# An antibody Fv against the DRBM domain of Rotavirus X non-structural protein 1

One lysine distinguished this site on the DRBM domain of non-structural protein 1 from Rotavirus X. Lying on a strand, it offered the antibody a positive charge, a packing surface and a backbone to pair with.

Target sequence: NYIQLLNEHSQRYGFVQPTYEIIAVVSDGHHSYQCTCYYKDMKTQSTGPSKKNAKHQAAEQMFRHQCF

Starting Fv: VH: EVQLVQSGAEVKKPGESLKISCKGSGYTFTNHEIGWVRQMPGKGLEWMGDILPIDSITTYSEKFKVQVTISADKSISTAYLQWSSLKASDTAMYYCARDNSPNPYSATIYYAYWGQGTLVTVSS VL: DIVMTQTPLSLSVTPGQPASISCRSSQSLYQPYRGNLLHWYLQKPGQSPQLLIYKASNRASGVPDRFSGSGSGTDFTLKISRVEAEDVGVYYCSQTRRALPTFGQGTKVEIK

The predicted pose of the binder on its target:
């Protein structure tokens, strides 16, 4: 669970927790969601079929940039 | 030097399609967001949407999300704004703009560079 | 969306006199690690917009020091210490605190 891993990373190193902004998007008649994850001075964005999926994907991208 | 060069003015009729372009040079095209801004005659600036070319993720303002499509062709460093069916109310100046950021993951964004604008006139 | 409200919407200034433009946001523009994500643009007659001030108080390259920005949170001010003829145009504030940037309505500055 990358959302939890990012929260744990922020607690371990004394950073302000990540924040997430989710918006609905429509492409070719399909409804989906875009999530932007903000952590420190970085942002990552992902889209998915649900708010939860989009949030998890954005968190995964952020974790990869922050921890590896 | 960073430059954004937009396609030329367009005169169209309602119902026609249109695709206008914004070619970036002097930087790594895929690393920077390109935003599109509308200015109706005598009116202020309205943010329409943007694209990050490295992953093609686009974001639209609620007002424009079903009216236009934003895209990019990385192979020619060009972003696009397109309509499938123009309305007279689409008559406006359209600007592209590039963010300031040093990489595609920077959260601090503002438009440091602007194209010259593309005037689109839609009339019967 | 964050609503950006500028006052005044129009300003007539005697050359050499100061001018002040207010920008108020419906939500705080402050972000940890990034500061206040409020920017000012000038659109001179017949030209594209140009960046004037970024992150509330930083002058963009080439911008004269008679321009200054201040404020934090929801209330921001652009000041021109001595207005010159070349400063005529429309000034816009803009926020990029959220994924959906927005502009203020613009403030037209002219010489009387």
């Amino acid at each position: 669970n990358y959302i939890q891993l990012l929260n744990e990373h922020s607690q371990r190193y004394g950073f302000v927790q990540p924040t997430y902004e989710i918006i609905a998007v429509v492409s070719d008649g399909h409804h989906s969601y875009q999530c932007t994850c903000y952590y420190k001075d970085m942002k990552t964005q992902s889209t998915g079929p649900s708010k939860k999926n989009a949030k998890h994907q954005a968190a995964e991208q952020m974790f990869r940039h922050q921890c590896f | 030097e960073v430059q954004l060069v937009q396609s030329g003015a367009e005169v169209k009729k309602p119902g026609e399609s249109l695709k206008i372009s914004c070619k970036g040079s002097g930087y790594t095209f895929t690393n920077h967001e390109i935003g599109w801004v509308r200015q109706m005659p005598g009116k202020g600036l309205e943010w329409m949407g943007d694209i990050l070319p490295i992953d093609s993720i686009t974001t639209y303002s609620e007002k424009f999300k079903v009216q236009v499509t934003i895209s990019a062709d990385k192979s020619i460093s060009t972003a696009y704004l397109q309509w499938s069916s123009l309305k007279a109310s689409d008559t406006a100046m359209y600007y592209c703009a590039r963010d300031n950021s040093p990489n595609p993951y920077s959260a601090t964004i503002y438009y440091a560079y602007w194209g010259q604008g593309t005037l689109v006139t839609v009339s019967s | 969306d964050i609503v950006m409200t500028q006052t005044p919407l129009s300003l007539s200034v005697t050359p050499g006199q100061p001018a002040s433009i207010s920008c108020r946001s419906s939500q705080s523009l402050y972000q940890p690690y990034r500061g206040n994500l409020l920017h000012w643009y000038l659109q001179k007659p017949g030209q594209s917009p140009q960046l004037l001030i970024y992150k509330a108080s930083n002058r963009a390259s080439g911008v004269p020091d008679r321009f200054s920005g201040s404020g934090s949170g929801t209330d921001f001010t652009l000041k021109i210490s001595r207005v010159e003829a070349e400063d005529v145009g429309v000034y816009y504030c803009s926020q990029t605190r959220r994924a959906l940037p927005t502009f203020g309505q613009g403030t037209k500055v002219e010489i009387k």

All structures and binding outcomes here were predicted in silico, and none was measured. Numbering runs sequentially along each chain, not by an antibody scheme. Binder residues are marked VH or VL, and unmarked residues are the target's.

That lysine, Lys43, formed a salt bridge with VH Glu33 and a backbone hydrogen bond with VH Tyr105 in CDR-H3. Around it, CDR-H2 met Gln34 and Gln45, CDR-L3 met Glu21, and CDR-L1 covered Phe15, Val16, Tyr38 and Lys40. Each variant was compared with its parent, the best design up to then.

1. VL R97K/R98K was predicted to boost binding and became the parent. In CDR-L3, VL Lys97 still grazed Tyr38 and VL Lys98 still lay against Glu21. Lysine kept the positive charge with a smaller head group, but the unchanged contacts did not explain the gain.

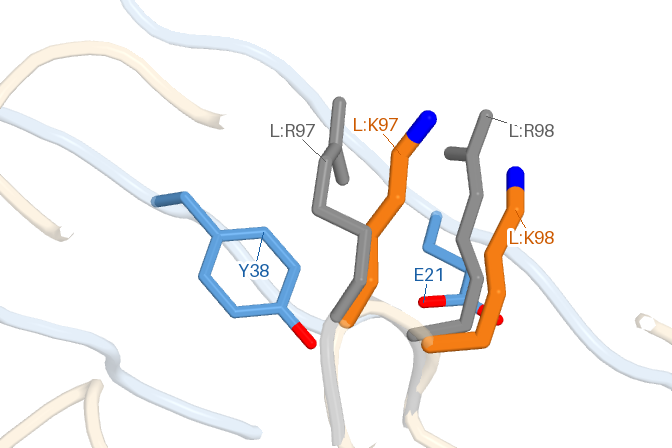
VL R97K/R98K near Glu21 and Tyr38, with old side chains gray, new ones orange and target residues blue. The close-ups each come from a single predicted structure, whose polar contacts are dashed; the text follows the consensus of the predictions, so the two can differ.

2. With VH I54V and VL A99V, predicted affinity rose, and both edits were carried forward. VL Val99 kept the backbone hydrogen bond to Glu21 and added packing against Glu21 and Thr36. Its extra methyl groups probably covered these strands better than alanine had. VH 54 had no stable contact either way, although its contribution could not be separated.

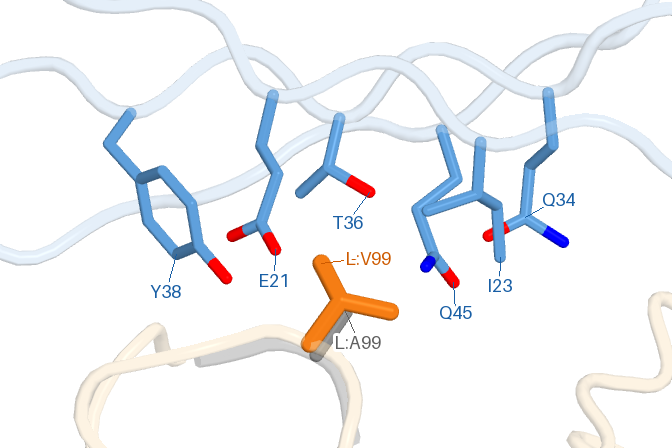
VL A99V with Glu21, Thr36 and neighbouring strand residues.

3. VH A107V with VL Y33S/R34Y/V99N was expected to be a far weaker binder. No reliable pose emerged, so the new contacts were unknown. In the parent, VH Ala107 nestled among Tyr38, Asp41, Met42 and Lys43, where valine may have been crowded. Serine also lacked the ring that VL Tyr33 had laid over Phe15, Val16 and Lys40.

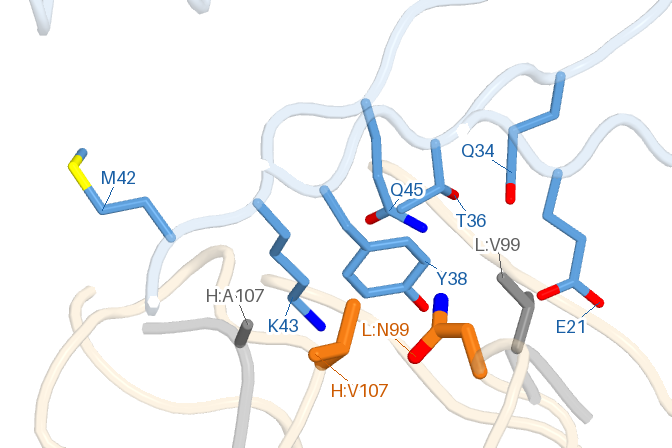
VL V99N and VH A107V, overlaid on the parent's pose, near Glu21, Thr36, Tyr38 and Met42.

4. VL P32Q/Y33S/R34Y/V99N was predicted to diminish binding sharply, again without a dependable pose. VH Ala107 was intact, so light-chain edits sufficed for such a loss. These replaced the CDR-L1 residues resting on Val16 and Tyr38, and put a polar amide where VL Val99 had packed.

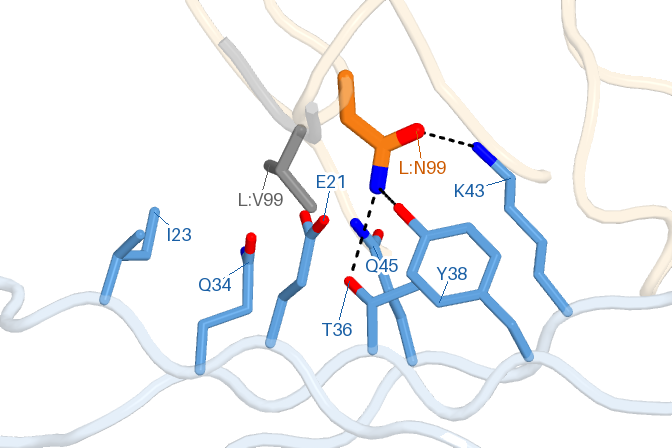
VL V99N among Glu21, Ile23, Gln34 and Thr36.

5. VH T59S/S106K was expected to hurt. Yet VH Ser59 kept the hydrogen bond to Gln34, and VH Lys106, replacing a marginally engaged serine, gained a salt bridge to Asp41 and packing on Met42. VH Ile109 also settled against Lys43, and VL Gln31 bonded to Thr19. These contacts left the decline unexplained.

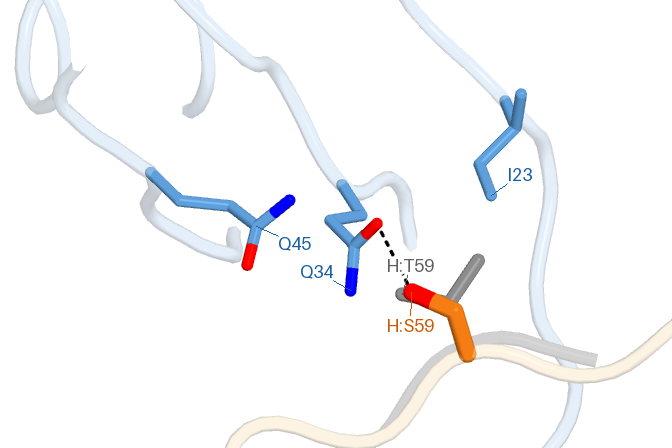
VH T59S beside Ile23, Gln34 and Gln45.

6. For VH Y105Q/I109E, predicted affinity fell steeply. VH Gln105 retained the backbone bond to Lys43 and still touched Met42 and His65, while VH Glu109 formed a salt bridge with Lys43, which isoleucine had only brushed. Perhaps a flexible amide replaced the aromatic surface poorly, or the new carboxylate cost more to desolvate than its bridge returned.

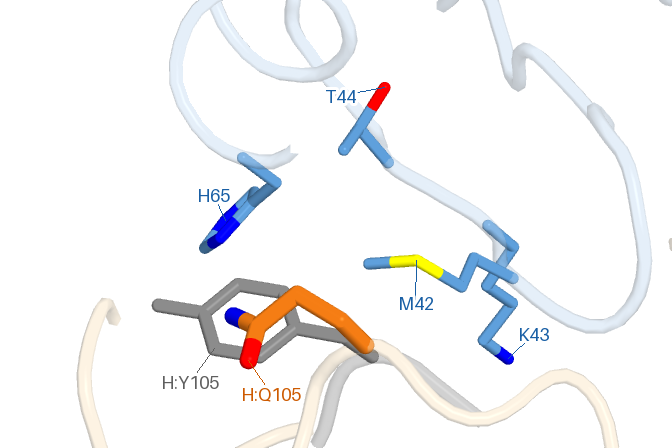
VH Y105Q with Met42, Lys43, Thr44 and His65.

7. VH P102D with VL Y33T/K98G/V99F was expected to hurt badly. The complex could not be placed with confidence. VH Pro102 had made no lasting contact, but the VL edits removed the ring on Val16 and the side chain at VL 98 on Glu21, and added bulk beside Thr36. Any could have contributed.

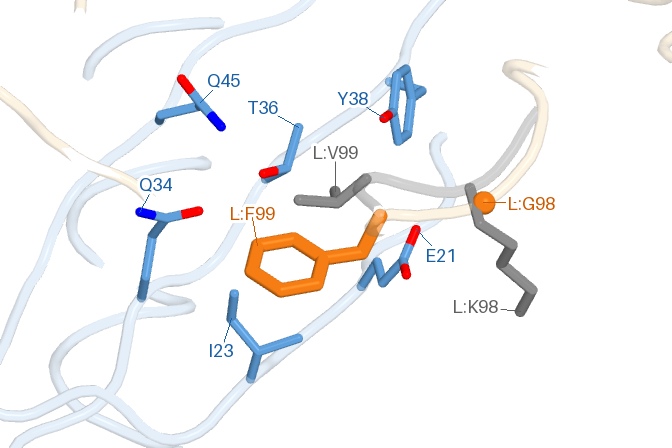
VL K98G/V99F, overlaid on the parent's pose, near Glu21, Ile23 and Thr36.

8. VH E33Q/S106K left predicted binding about the same, and the parent stayed. Neutral VH Gln33 lost the salt bridge to Lys43, while VH Lys106 again paired with Asp41 and leaned on Met42. Either the changes offset each other or neither mattered much, as is common for exposed charge pairs.

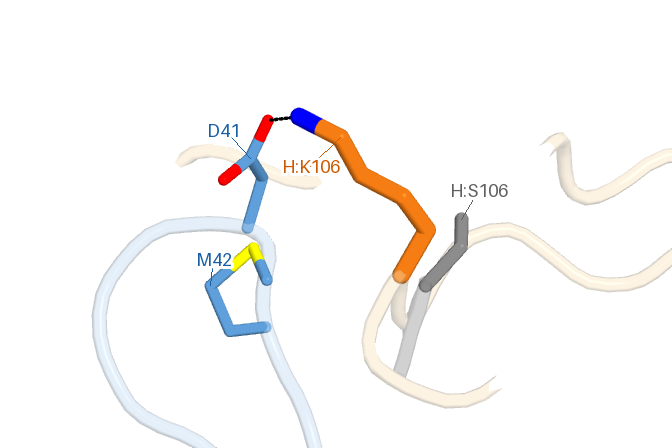
VH S106K beside Asp41 and Met42.

9. VH I57V/Y105F/S106T with VL Y33Q was expected to be a much weaker binder. VH Val57 loosened its contact with Gln45, VH Phe105 kept His65 and the Lys43 backbone bond but lost Met42, and VH Thr106 remained peripheral. VL Gln33 still met Val16 and Lys40, but gave up Phe15 and the hydrogen bond to the Val16 backbone. Several losses plausibly added up.

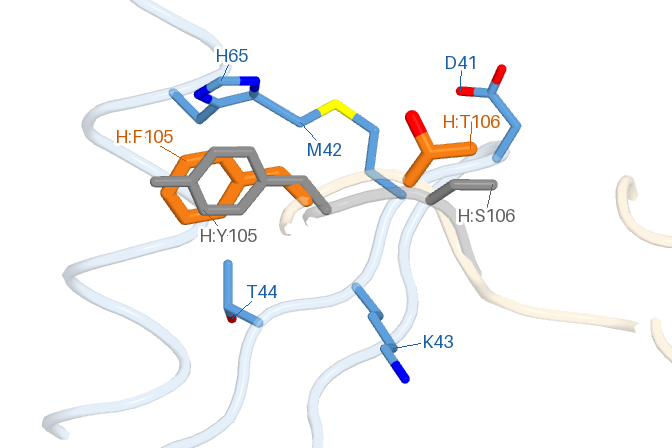
VH Y105F/S106T with Asp41, Met42, Lys43 and His65.

10. With VH I57L/Y105I and VL R34W/L100I, predicted affinity fell a long way. VL Trp34 lay on Asp41, Met42 and Lys43 instead of Tyr38, VH Leu57 moved from Gln45 to Thr47, and VL Ile100 lost a faint touch on Ile23. Lys43 lost both its backbone bond to VH 105 and its bridge to VH Glu33, and VH Ala107 left Tyr38 and Met42. The bulky indole may have displaced CDR-H3.

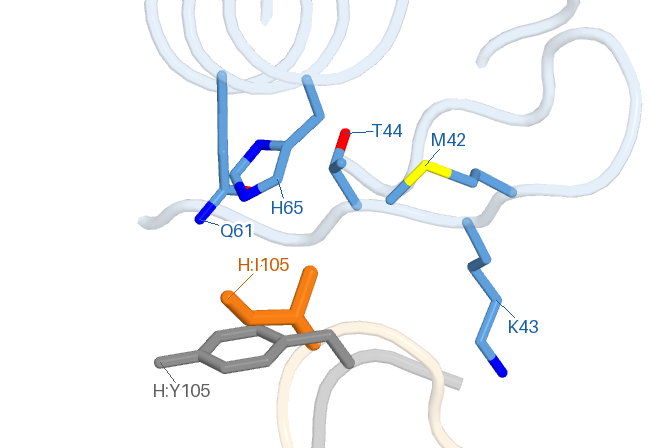
VH Y105I near Met42, Lys43 and His65, with the parent overlaid on the variant's pose.

11. VH I57L with VL Y33R was predicted to diminish binding greatly. VH Leu57 stayed on Gln45 this time. VL Arg33 kept Lys40 and gained a salt bridge to Asp41, but abandoned Phe15 and Val16, backbone bond included. That exchange was the likelier cause, suggesting that a charge pair could not replace tyrosine's fit on a hydrophobic patch.

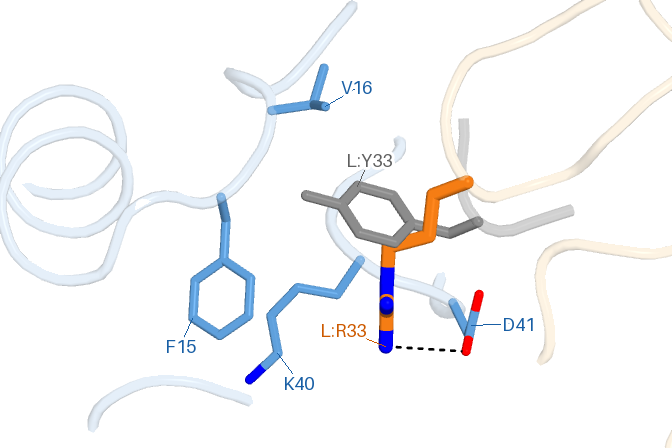
VL Y33R with Phe15, Val16, Lys40 and Asp41.

12. VL R34F/K98G was expected to hurt severely, and gave no trustworthy pose. The parent's long, basic side chains had rested on Tyr38 and Glu21, respectively. Phenylalanine lacked arginine's charge and flexibility, while glycine offered nothing to pack and may have loosened CDR-L3.

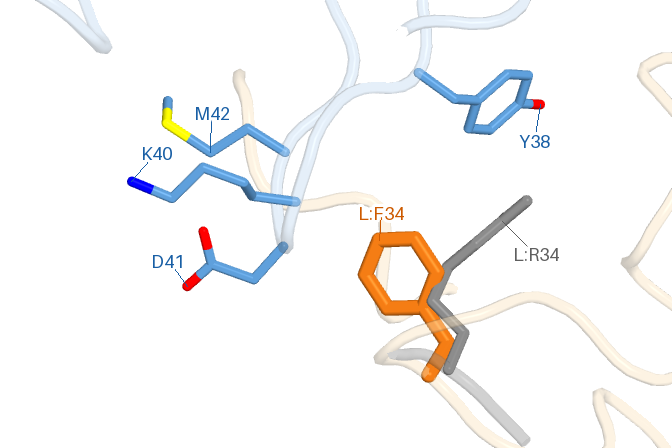
VL R34F near Tyr38, Lys40, Asp41 and Met42.

13. VH P104D/Y105L with VL R34V/V99R was expected to be a far weaker binder. Its placement was too uncertain to read contacts. The edits removed a loop-stiffening proline beside Lys43 and altered the side chains on His65, Tyr38 and Thr36, so none could be singled out.

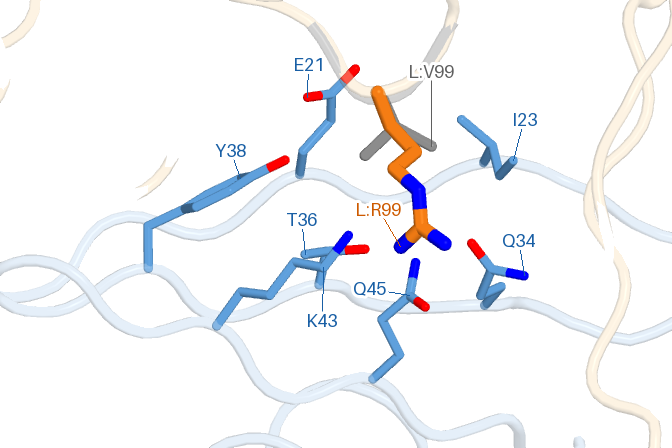
VL V99R, overlaid on the parent's pose, near Glu21, Thr36 and Tyr38.

14. VH L52H/P53V with VL Y30F/K98R was expected to be a stronger binder and became the parent. VH His52 now grazed Gln45, the restored VL Arg98 lay on Glu21 as lysine had, and VH 53 and VL 30 still made no stable contact. Unedited VH Ile109 came to pack against Lys43. A subtle loop adjustment was possible, though that contact had also appeared in variant 5.

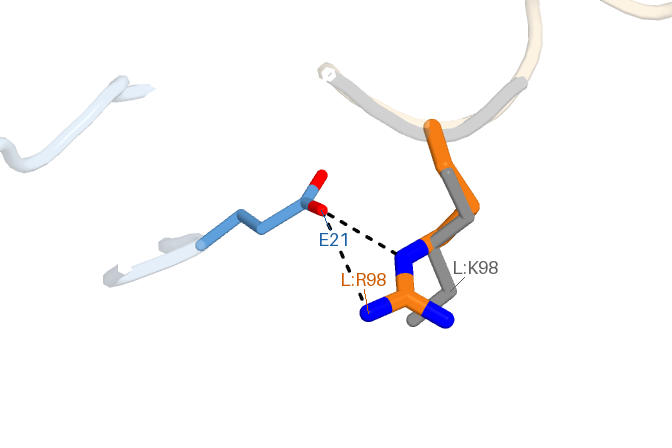
VL K98R beside Glu21.

15. For VH T59F/Y105R/A107V with VL Y33K, predicted affinity fell drastically, and no credible pose remained. VH Phe59 had no hydroxyl to offer Gln34, and VH Val107 enlarged a closely surrounded residue. Both tyrosines became cations near Lys40 or Lys43, where repulsion may have compounded the loss of the rings.

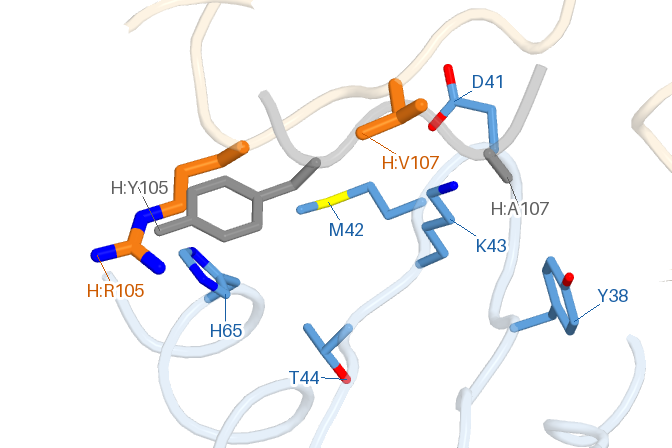
VH Y105R/A107V, overlaid on the parent's pose, with Tyr38, Met42, Lys43 and His65.

16. VH E33N/H52L made little difference to predicted affinity and was not kept. VH Asn33 only brushed Lys43, VH Leu52 grazed Gln45 as histidine had, and VH Thr58 regained a backbone hydrogen bond to Gln34 seen at the start. As in variant 8, the VH Glu33 salt bridge looked replaceable.

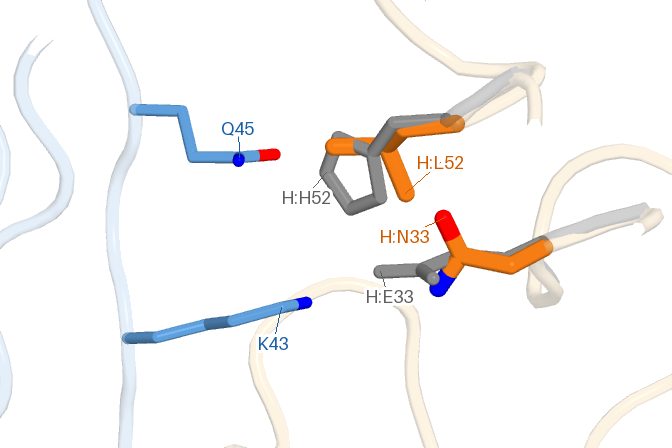
VH E33N/H52L near Lys43 and Gln45.

Variant 14 was the best overall, with a confidently modelled interface, and was expected to be a far stronger binder than the starting Fv. Its net edits were VH L52H/P53V/I54V and VL Y30F/R97K/A99V.

Final Fv: VH: EVQLVQSGAEVKKPGESLKISCKGSGYTFTNHEIGWVRQMPGKGLEWMGDIHVVDSITTYSEKFKVQVTISADKSISTAYLQWSSLKASDTAMYYCARDNSPNPYSATIYYAYWGQGTLVTVSS VL: DIVMTQTPLSLSVTPGQPASISCRSSQSLFQPYRGNLLHWYLQKPGQSPQLLIYKASNRASGVPDRFSGSGSGTDFTLKISRVEAEDVGVYYCSQTKRVLPTFGQGTKVEIK

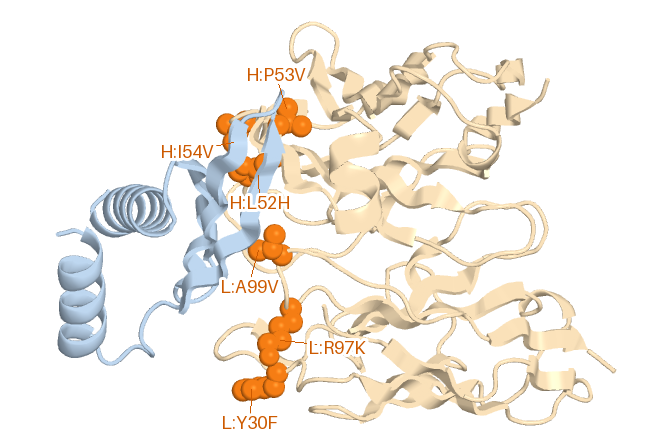
The final complex, with the target pale blue, the binder pale orange and side chains that differ from the start as orange spheres.

The predictions favored close packing and backbone hydrogen bonds, although edits always came in groups, so each position's role remained an inference. The interface appeared to rest on tyrosine at VL 33, covering Phe15, Val16 and Lys40, and tyrosine at VH 105, covering Met42 and His65. Between them, the favored residues were a small alanine at VH 107, bonded to the Asp41 backbone, and arginine at VL 34 against Tyr38. Glu21 suited either basic residue at VL 98, with a compact hydrophobic valine at VL 99 reaching Thr36. VH Ile57 and VH Thr59 served Gln45 and Gln34.

Salt bridges counted for less than their appearance suggested, since no variant that added one to Asp41 or Lys43 improved predicted binding. The predictions favored modest edits around a preserved core, and argued against replacing either tyrosine or VL Arg34, enlarging VH Ala107, putting glycine at VL 98, or making VL 99 polar or bulky.